Client: How does a small helical protein cover a surface where greasy methionines, leucines and isoleucines lie beside charged side chains? That is the problem posed by this site on an ArsR family transcriptional regulator from Lachnospiraceae.

The target sequence is: MEHIPSVEEMQTVAMAMKHLGDPVRLRIFWILCHHEVCVMELAEMTQMSSPAVSHHLRLLKTANLICSKRNGKEMYYRAYDSELVNFLHHTIEDIAKITCPQK

The starting minibinder, 93 residues long, is: SSPILQKAKKKLQKAETLAEVIKALKKLQKKAKKKSKLFRATIKYLIKVIEEVLAEQQAANAAGEGASEEEKKFAARFFAQASINLLMFVENQ

Folding the sequences together gives this model.
């Protein structure tokens, strides 16, 4: 974060963290930080049904953590390129460094 | 960072459950009364959100729909690390 955050911005960050409190949804978010994929591809990567994936994507989109765009007949999803998303992604990577200290 | 945040960081880095994360944050909250309004508000919002997540996990467990213990541990680690990163950022402002 490149500016002095307000109390309101801290509340927004905390609410975004709440949406990532579901372990399955957290994993989906992490995948979308690295890939731009449609529901079917994400369902295959996570071994989930498409309706279950769509539910999590709807929640992540409502939290302003991911965006979508149409490519042909399919909607493709990826994480936003925003300071909030960068903070959350960095936090996930910090955990990975602790559990796998190779980098 | 301040001594109280460093002590809280050590506790948060060892937490493996959301209850442990909340406990560490509540202890920090009691010691942070002389910290900035932003720092104190950040702790307040973190505790509130993490308590809500814990309640949801407990309800899911009671319904037989709960996440695995490994998944819950990863979520606890995420909230602990996010809390550390956010509080250290706010304190450095």
């Amino acid at each position: 974060m490149e500016h002095i955050p307000s109390v309101e911005e801290m509340q927004t960050v905390a609410m975004a963290m709440k949406h990532l409190g579901d372990p399955v949804r957290l994993r989906i978010f992490w995948i979308l930080c690295h890939h731009e994929v449609c529901v079917m591809e994400l369902a295959e990567m996570t071994q989930m049904s498409s309706p279950a994936v769509s539910h999590h994507l709807r929640l992540l989109k409502t939290a302003n953590l991911i965006c979508s765009k149409r490519n042909g007949k399919e909607m493709y999803y990826r994480a936003y390129d925003s300071e909030l998303v960068n903070f959350l992604h960095h936090t996930i990577e910090d955990i990975a460094k602790i559990t796998c200290p190779q980098k | 960072s301040s001594p109280i945040l460093q002590k809280a960081k050590k506790k948060l880095q060892k937490a493996e459950t959301l209850a442990e994360v909340i406990k560490a944050l509540k202890k920090l909250q009691k010691k942070a009364k002389k910290k900035s309004k932003l720092f104190r508000a950040t702790i307040k919002y973190l505790i509130k959100v993490i308590e809500e997540v814990l309640a949801e996990q407990q309800a899911a467990n009671a319904a037989g729909e709960g996440a695995s213990e490994e998944e819950k541990k990863f979520a606890a680690r995420f909230f602990a690390q996010a809390s550390i990163n956010l509080l250290m950022f706010v304190e450095n402002q």

Consultant: It has to bury the nonpolar surface while leaving the charges either water or a partner. The starting binder lays helices 3 and 4 against the site. Every structure and binding outcome here comes from computational prediction, not measurement. Each candidate carries edits to the baseline, meaning the best binder design so far.

Client: True or false: p.Arg77Phe + p.Phe78His would outperform the starting design.

Consultant: False, it is predicted to bind far worse. In the baseline, Phe78 on binder helix 4 nestles among target Leu20, Leu26, Thr91, Ile92 and Ile95, while binder Arg77 only grazes the target. The candidate cannot be placed reliably. Histidine may be too polar for that pocket, though either edit could contribute.

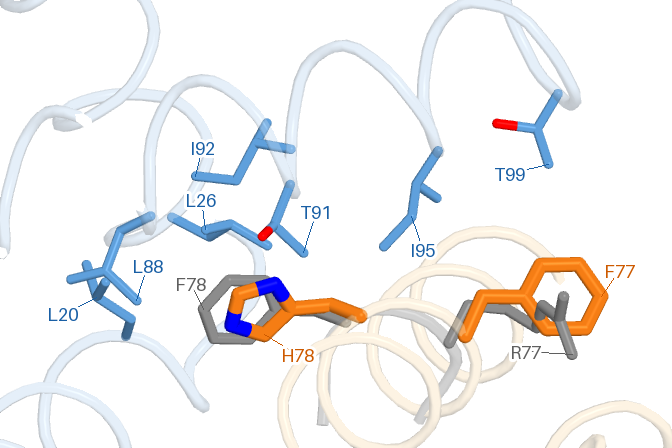
Binder p.Arg77Phe + p.Phe78His near target Leu20, Leu26 and Ile95, with old side chains gray, new ones orange and target residues blue. Throughout, dashed lines are the polar contacts of just the one model drawn; the text follows the consensus of the predictions, so the two can differ.

Client: Should p.Glu56Leu + p.Glu71Asp + p.Phe89Asn be avoided?

Consultant: Yes, predicted binding drops. Binder Asp71 keeps the contact with target Pro23 and adds a salt bridge to Arg27, but binder Leu56 finds no steady partner. Binder Phe89 lies against target Met1 and Pro5, whereas asparagine only brushes Met1 and Phe87. Lost packing, here and along binder helix 3, may outweigh the new bridge.

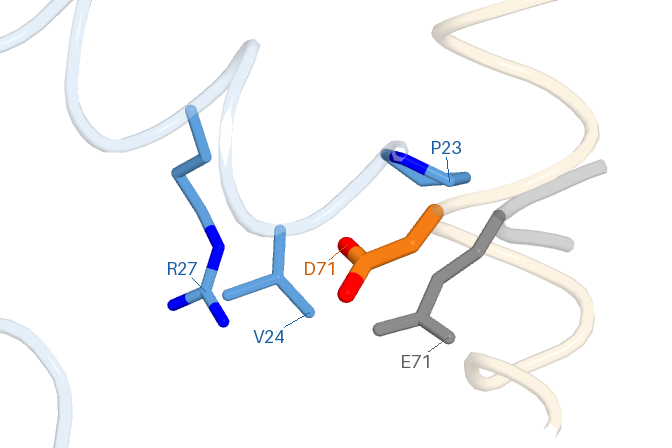
Binder p.Glu71Asp with target Pro23, Val24 and Arg27.

Client: Sort p.Phe78Met + p.Leu86Glu into one of three bins: stronger binder, weaker binder or no change.

Consultant: Much weaker in the prediction, with no trustworthy bound arrangement. Binder Leu86 sits against target Met10, Val13 and Phe87, where burying a charge is probably costly. The binder also loses its Phe78 ring, so the two effects cannot be separated.

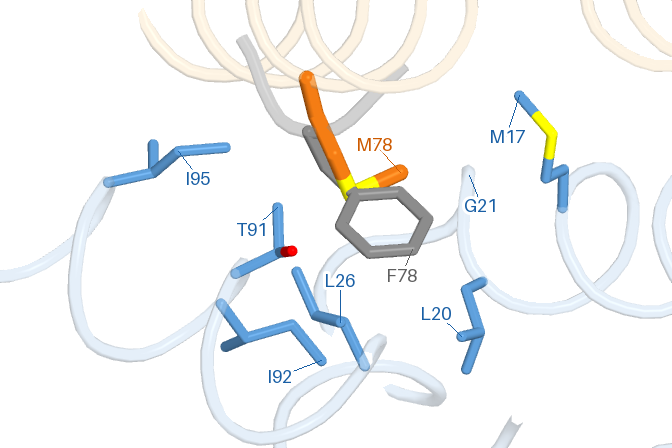
Binder p.Phe78Met with target Leu20, Leu26 and Ile92.

Client: True or false: p.Ala82Gly + p.Asn85Arg would beat the baseline.

Consultant: True, it is predicted to bind better and becomes the baseline. On binder helix 4, Asn85 hydrogen-bonds to target Thr91 and Asp94; arginine keeps the first bond and forms a salt bridge with Asp94. Glycine loosens the contact that binder Ala82 makes with target Met17. Charge pairing or extra room for the helix could explain the gain.

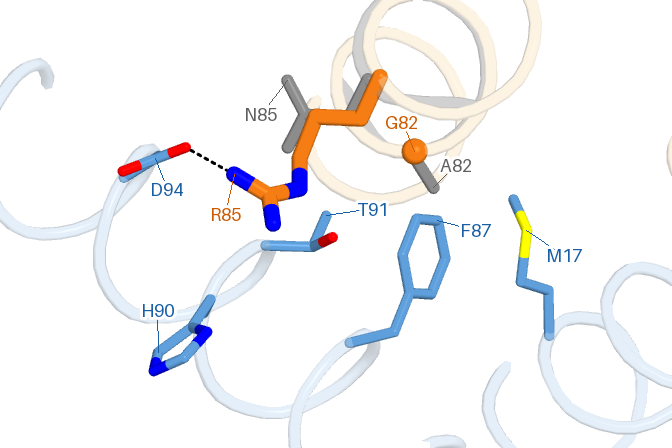
Binder p.Ala82Gly + p.Asn85Arg with target Met17, Thr91 and Asp94.

Client: Is p.Lys72Ile + p.Gln93Leu one to avoid?

Consultant: Yes, modelled binding falls. Binder position 72 has no lasting target contact either way, and position 93, at the binder's tail, touches target Pro5 with either side chain. The added hydrophobicity finds no new partner, while contacts with target Met10, Pro23 and Ile92 slip elsewhere.

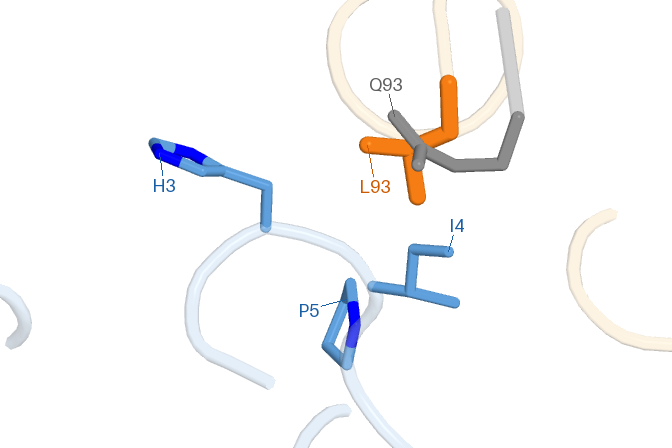
Binder p.Gln93Leu with target His3, Ile4 and Pro5.

Client: Stronger, weaker or unchanged: where does p.Phe74Asp + p.Arg85Gln go?

Consultant: Far weaker, as predicted, and no dependable complex emerges. Binder Phe74 covers target Leu26, Trp30, Ile92 and Ile95, a patch that probably suits a short, charged aspartate poorly. Neutral glutamine also cannot reproduce the salt bridge from binder Arg85 to target Asp94.

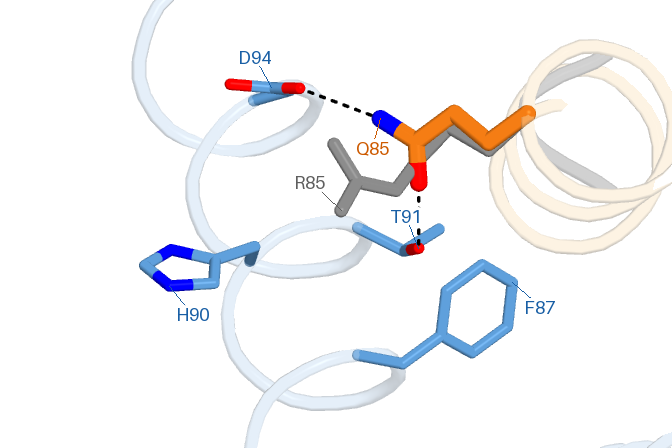
Binder p.Arg85Gln with target Phe87, Thr91 and Asp94.

Client: True or false: p.Leu86Phe + p.Phe89Leu would outperform the baseline.

Consultant: False, it is expected to underperform badly. Binder Phe86 retains leucine's contacts with target Met10 and Val13 and adds Met1 and Phe87, while binder position 89 shifts from target Pro5 to Met1. Yet distant contacts with target Gly21, Pro23 and Ile92 disappear. Perhaps the bulkier ring tilts the binder.

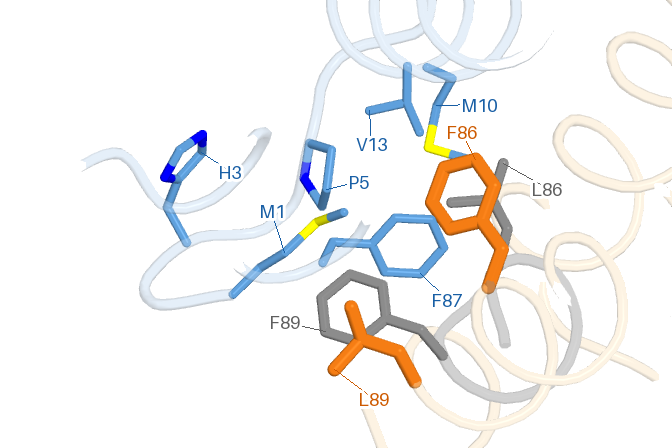
Binder p.Leu86Phe + p.Phe89Leu with target Met1, Met10, Val13 and Phe87.

Client: Should I avoid p.Glu52Asp + p.Glu71Val + p.Val90Leu?

Consultant: Yes, computed binding drops sharply. Binder Asp52 preserves the salt bridge to target Lys18, and binder Leu90 reaches target Pro5 as well as Met10. Binder Val71 still touches target Pro23 but forfeits the bridge to Arg27 that glutamate makes in this baseline. That may matter, along with packing lost elsewhere, but no edit is isolated.

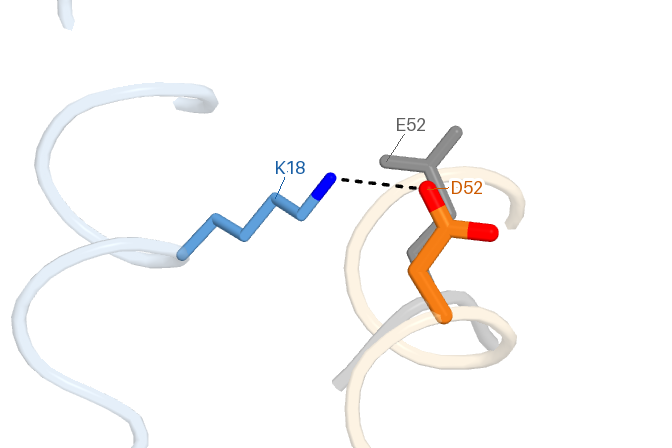
Binder p.Glu52Asp with target Lys18.

Client: Which bin takes p.Tyr45Leu + p.Phe89Leu: stronger, weaker or no change?

Consultant: Stronger in the prediction, so both edits enter the baseline. On binder helix 3, Leu45 touches target Ala14 in addition to Gln11. Binder Leu89 trades target Pro5 for Met1 and Phe87, plausible partners for a nonpolar side chain. Meanwhile binder Arg85 exchanges its salt bridge for a hydrogen bond to the backbone of target Phe87.

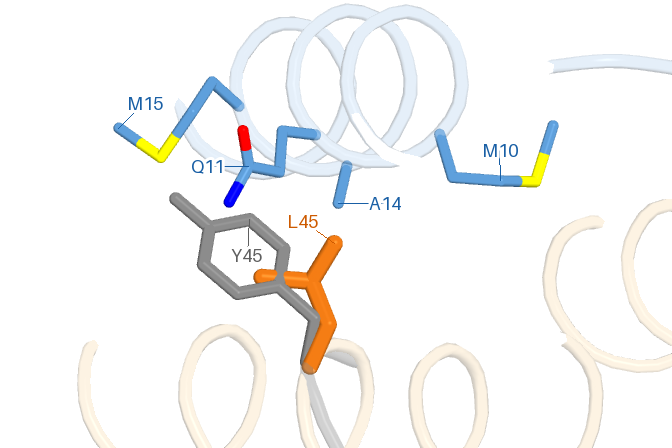
Binder p.Tyr45Leu with target Met10, Gln11 and Ala14.

Client: True or false: p.Glu56Pro + p.Phe79Tyr would bind better than the baseline.

Consultant: False, predicted binding is far worse. Binder Phe79 rests on target Met17, Lys18 and Gly21; tyrosine adds hydrogen bonds to the backbone of Met17 and Gly21 but leaves Lys18. Binder position 56 loses only a glancing contact, though proline could distort helix 3. Either that or the cost of burying a hydroxyl might outweigh the new bonds.

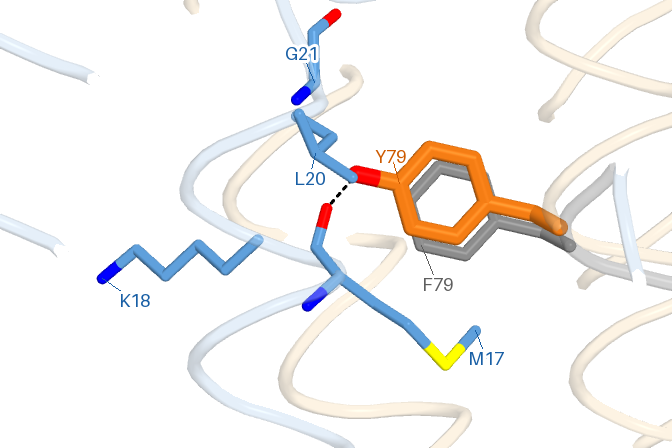
Binder p.Phe79Tyr with target Met17, Lys18 and Gly21.

Client: Should p.Phe79Trp + p.Gly82Ile be avoided?

Consultant: Yes, expected binding falls steeply, and the binder's placement becomes uncertain. Binder Phe79 and Gly82 both lie near target Met17, and both edits add bulk. Crowding is a reasonable inference, although there are no reliable new contacts to confirm it.

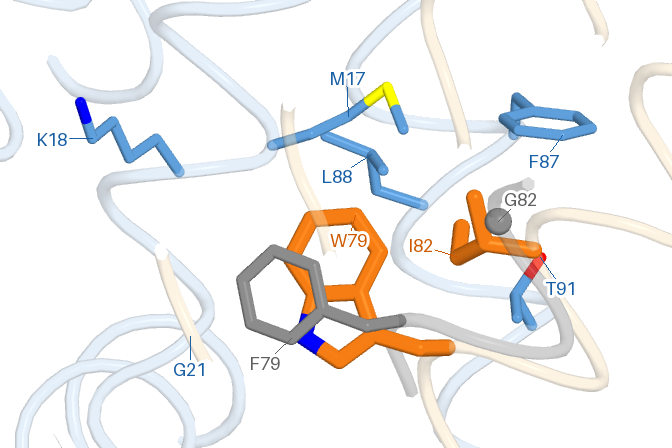
Binder p.Phe79Trp + p.Gly82Ile with target Met17, Gly21 and Phe87.

Client: Sort p.Thr42Ile + p.Arg77Gln: stronger, weaker or no change.

Consultant: A weaker binder, by prediction. Binder Ile42 presses on target Met10, which threonine only skims, and binder Gln77 keeps arginine's contact with target Ile95. These local contacts do not explain the decline, though packing against target Ala14 and Thr91 is reduced elsewhere.

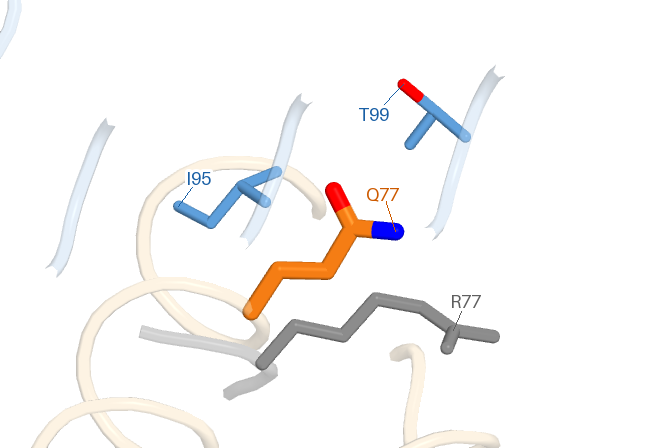
Binder p.Arg77Gln with target Ile95 and Thr99.

Client: True or false: p.Phe74Leu + p.Phe78Tyr + p.Gln93Lys would outdo the baseline.

Consultant: False, it is modelled as much weaker. Binder Leu74 holds target Leu26 but no longer reaches Ile92 or Ile95. Binder Tyr78 hydrogen-bonds to the backbone of target Met17 and also lets go of Ile95. Binder position 93 touches target Ile4 as before. Thinner coverage of the hydrophobic patch is a likely cause.

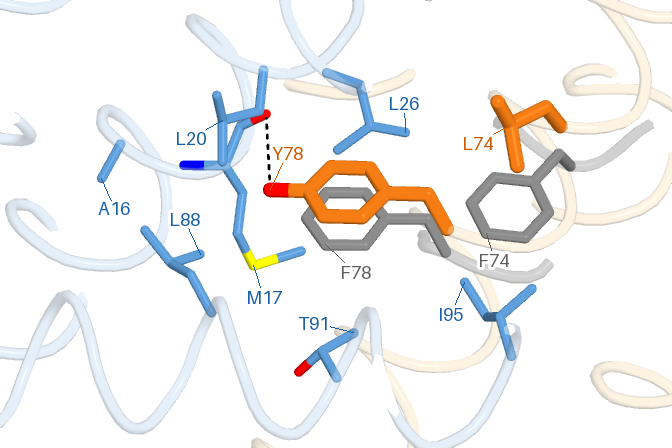
Binder p.Phe74Leu + p.Phe78Tyr with target Met17, Leu26 and Ile95.

Client: Is p.Glu52Met an edit to avoid?

Consultant: Yes, predicted binding drops a long way. Methionine still lies against target Lys18 but cannot form glutamate's salt bridge. As this edit stands alone, it suggests that the negative charge at binder position 52 matters. Binder Glu56 picks up a bridge to the same lysine, apparently without making up the loss.

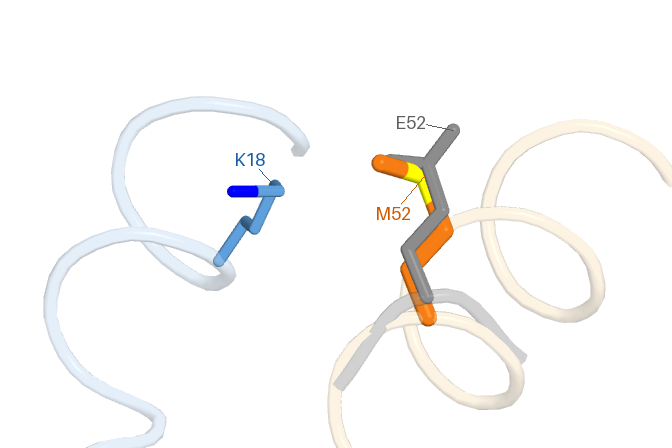
Binder p.Glu52Met with target Lys18.

Client: Where does p.Leu45Tyr belong: stronger, weaker or unchanged?

Consultant: Stronger in the model, and it becomes the baseline. The restored tyrosine keeps target Gln11 and Ala14 and adds Met10, probably because its ring spans more of that helix. This also implies that the earlier gain from p.Tyr45Leu + p.Phe89Leu comes from binder Leu89, which stays.

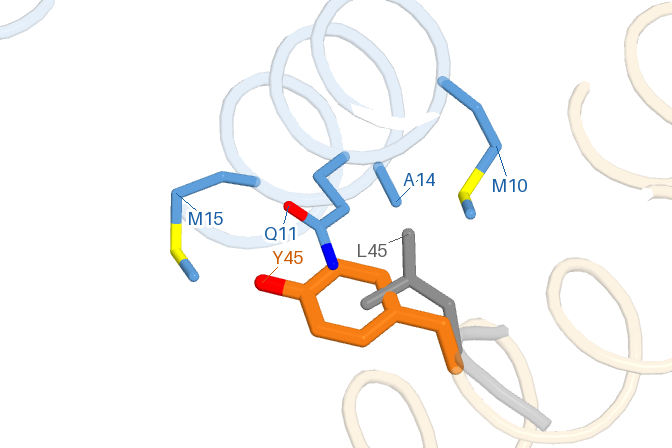
Binder p.Leu45Tyr with target Met10, Gln11 and Ala14.

Client: True or false: p.Val49Ile + p.Glu71Asp + p.Phe78Leu would outperform the baseline.

Consultant: False, computed binding is far poorer. Binder positions 49 and 71 keep their partners, whereas binder Leu78 gains target Leu26 but loses Met17 and Ile92. Leucine may fill the pocket less well than phenylalanine, although the accompanying edits could share responsibility.

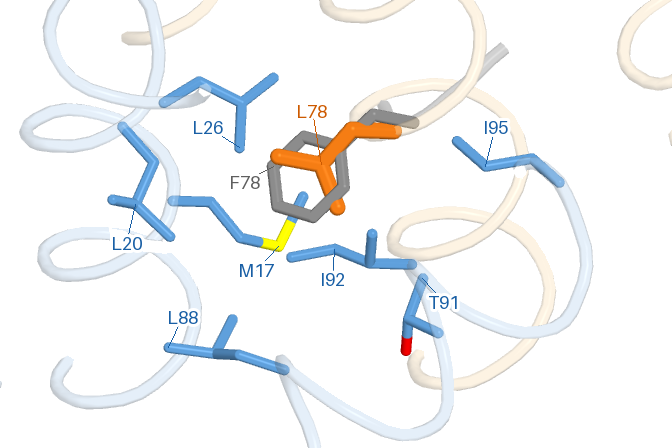
Binder p.Phe78Leu with target Met17, Leu20, Leu26 and Ile92.

Client: Should p.Tyr45Gln + p.Arg77Asn be avoided?

Consultant: Yes, a large loss of binding is predicted. Binder Gln45 retains target Met10 and Gln11 but gives up Ala14, and binder Asn77 retains target Ile95 but gives up Thr99. Both replacements are smaller and polar, so they probably offer less surface for packing.

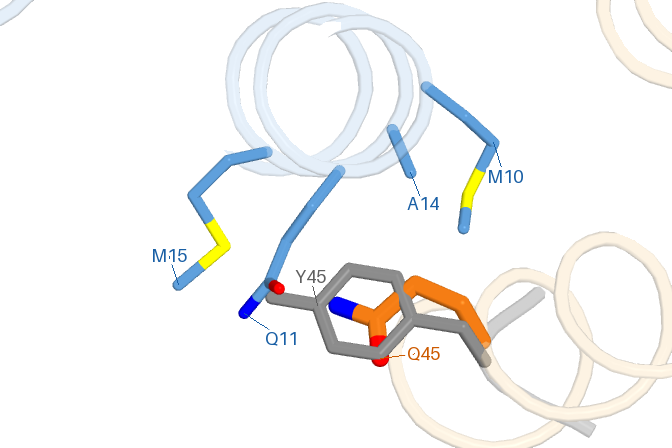
Binder p.Tyr45Gln with target Met10, Gln11 and Ala14.

Client: Sort p.Ala75Ile + p.Arg85Asn + p.Leu89Glu: stronger, weaker or no change.

Consultant: Stronger by prediction, and all three edits are kept. Binder Ala75 has no steady partner, but isoleucine reaches target Gly21, Asp22 and Pro23. Binder Asn85 hydrogen-bonds to target Thr91 and Asp94, where arginine bonds to Thr91 and the Phe87 backbone. Binder position 89 moves from target Phe87 to Met1. The added packing is an attractive explanation, but no edit can take sole credit.

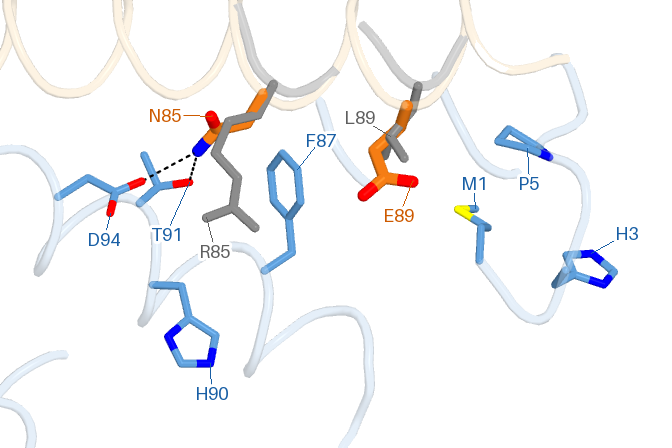
Binder p.Arg85Asn + p.Leu89Glu with target Met1, Phe87, Thr91 and Asp94.

Client: Which design is best overall?

Consultant: That last candidate, which has a confidently modelled interface and is predicted to bind far better than the start. Its net edits are p.Ala75Ile + p.Ala82Gly + p.Phe89Glu.

Its sequence is: SSPILQKAKKKLQKAETLAEVIKALKKLQKKAKKKSKLFRATIKYLIKVIEEVLAEQQAANAAGEGASEEEKKFIARFFAQGSINLLMEVENQ

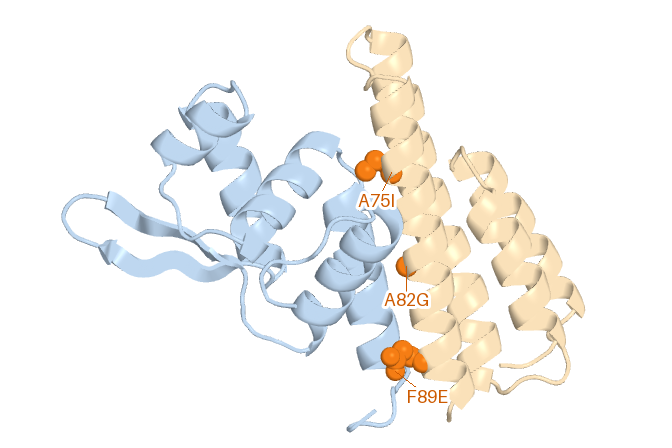
The final complex, with the target pale blue, the binder pale orange and side chains that differ from the start as orange spheres.

Client: What does this target want from a binder?

Consultant: The predictions favor a hydrophobic center on binder helix 4. Phe74 and Phe78 cover the target patch around Leu20, Leu26, Ile92 and Ile95, while binder Phe79 lies over target Met17 and Gly21. The best binder surrounds these with a branched Ile75, a tiny Gly82 and a medium-sized Leu86, though the evidence for all these positions comes from combined edits.

Single edits support two preferences on binder helix 3: tyrosine over leucine at 45, against target Met10, Gln11 and Ala14, and glutamate over methionine at 52, facing target Lys18. At binder position 85, both asparagine and arginine appear in improved designs as polar partners for target Thr91 and its neighbors, and position 89 can accommodate leucine or glutamate.

The predictions disfavor combinations that shrink the central phenylalanines or make them polar, add bulk at binder positions 79, 82 or 86, put a charge at 86, or place proline in helix 3. An extra hydrogen bond or salt bridge is not enough by itself, since several candidates gain one and are still predicted to bind worse.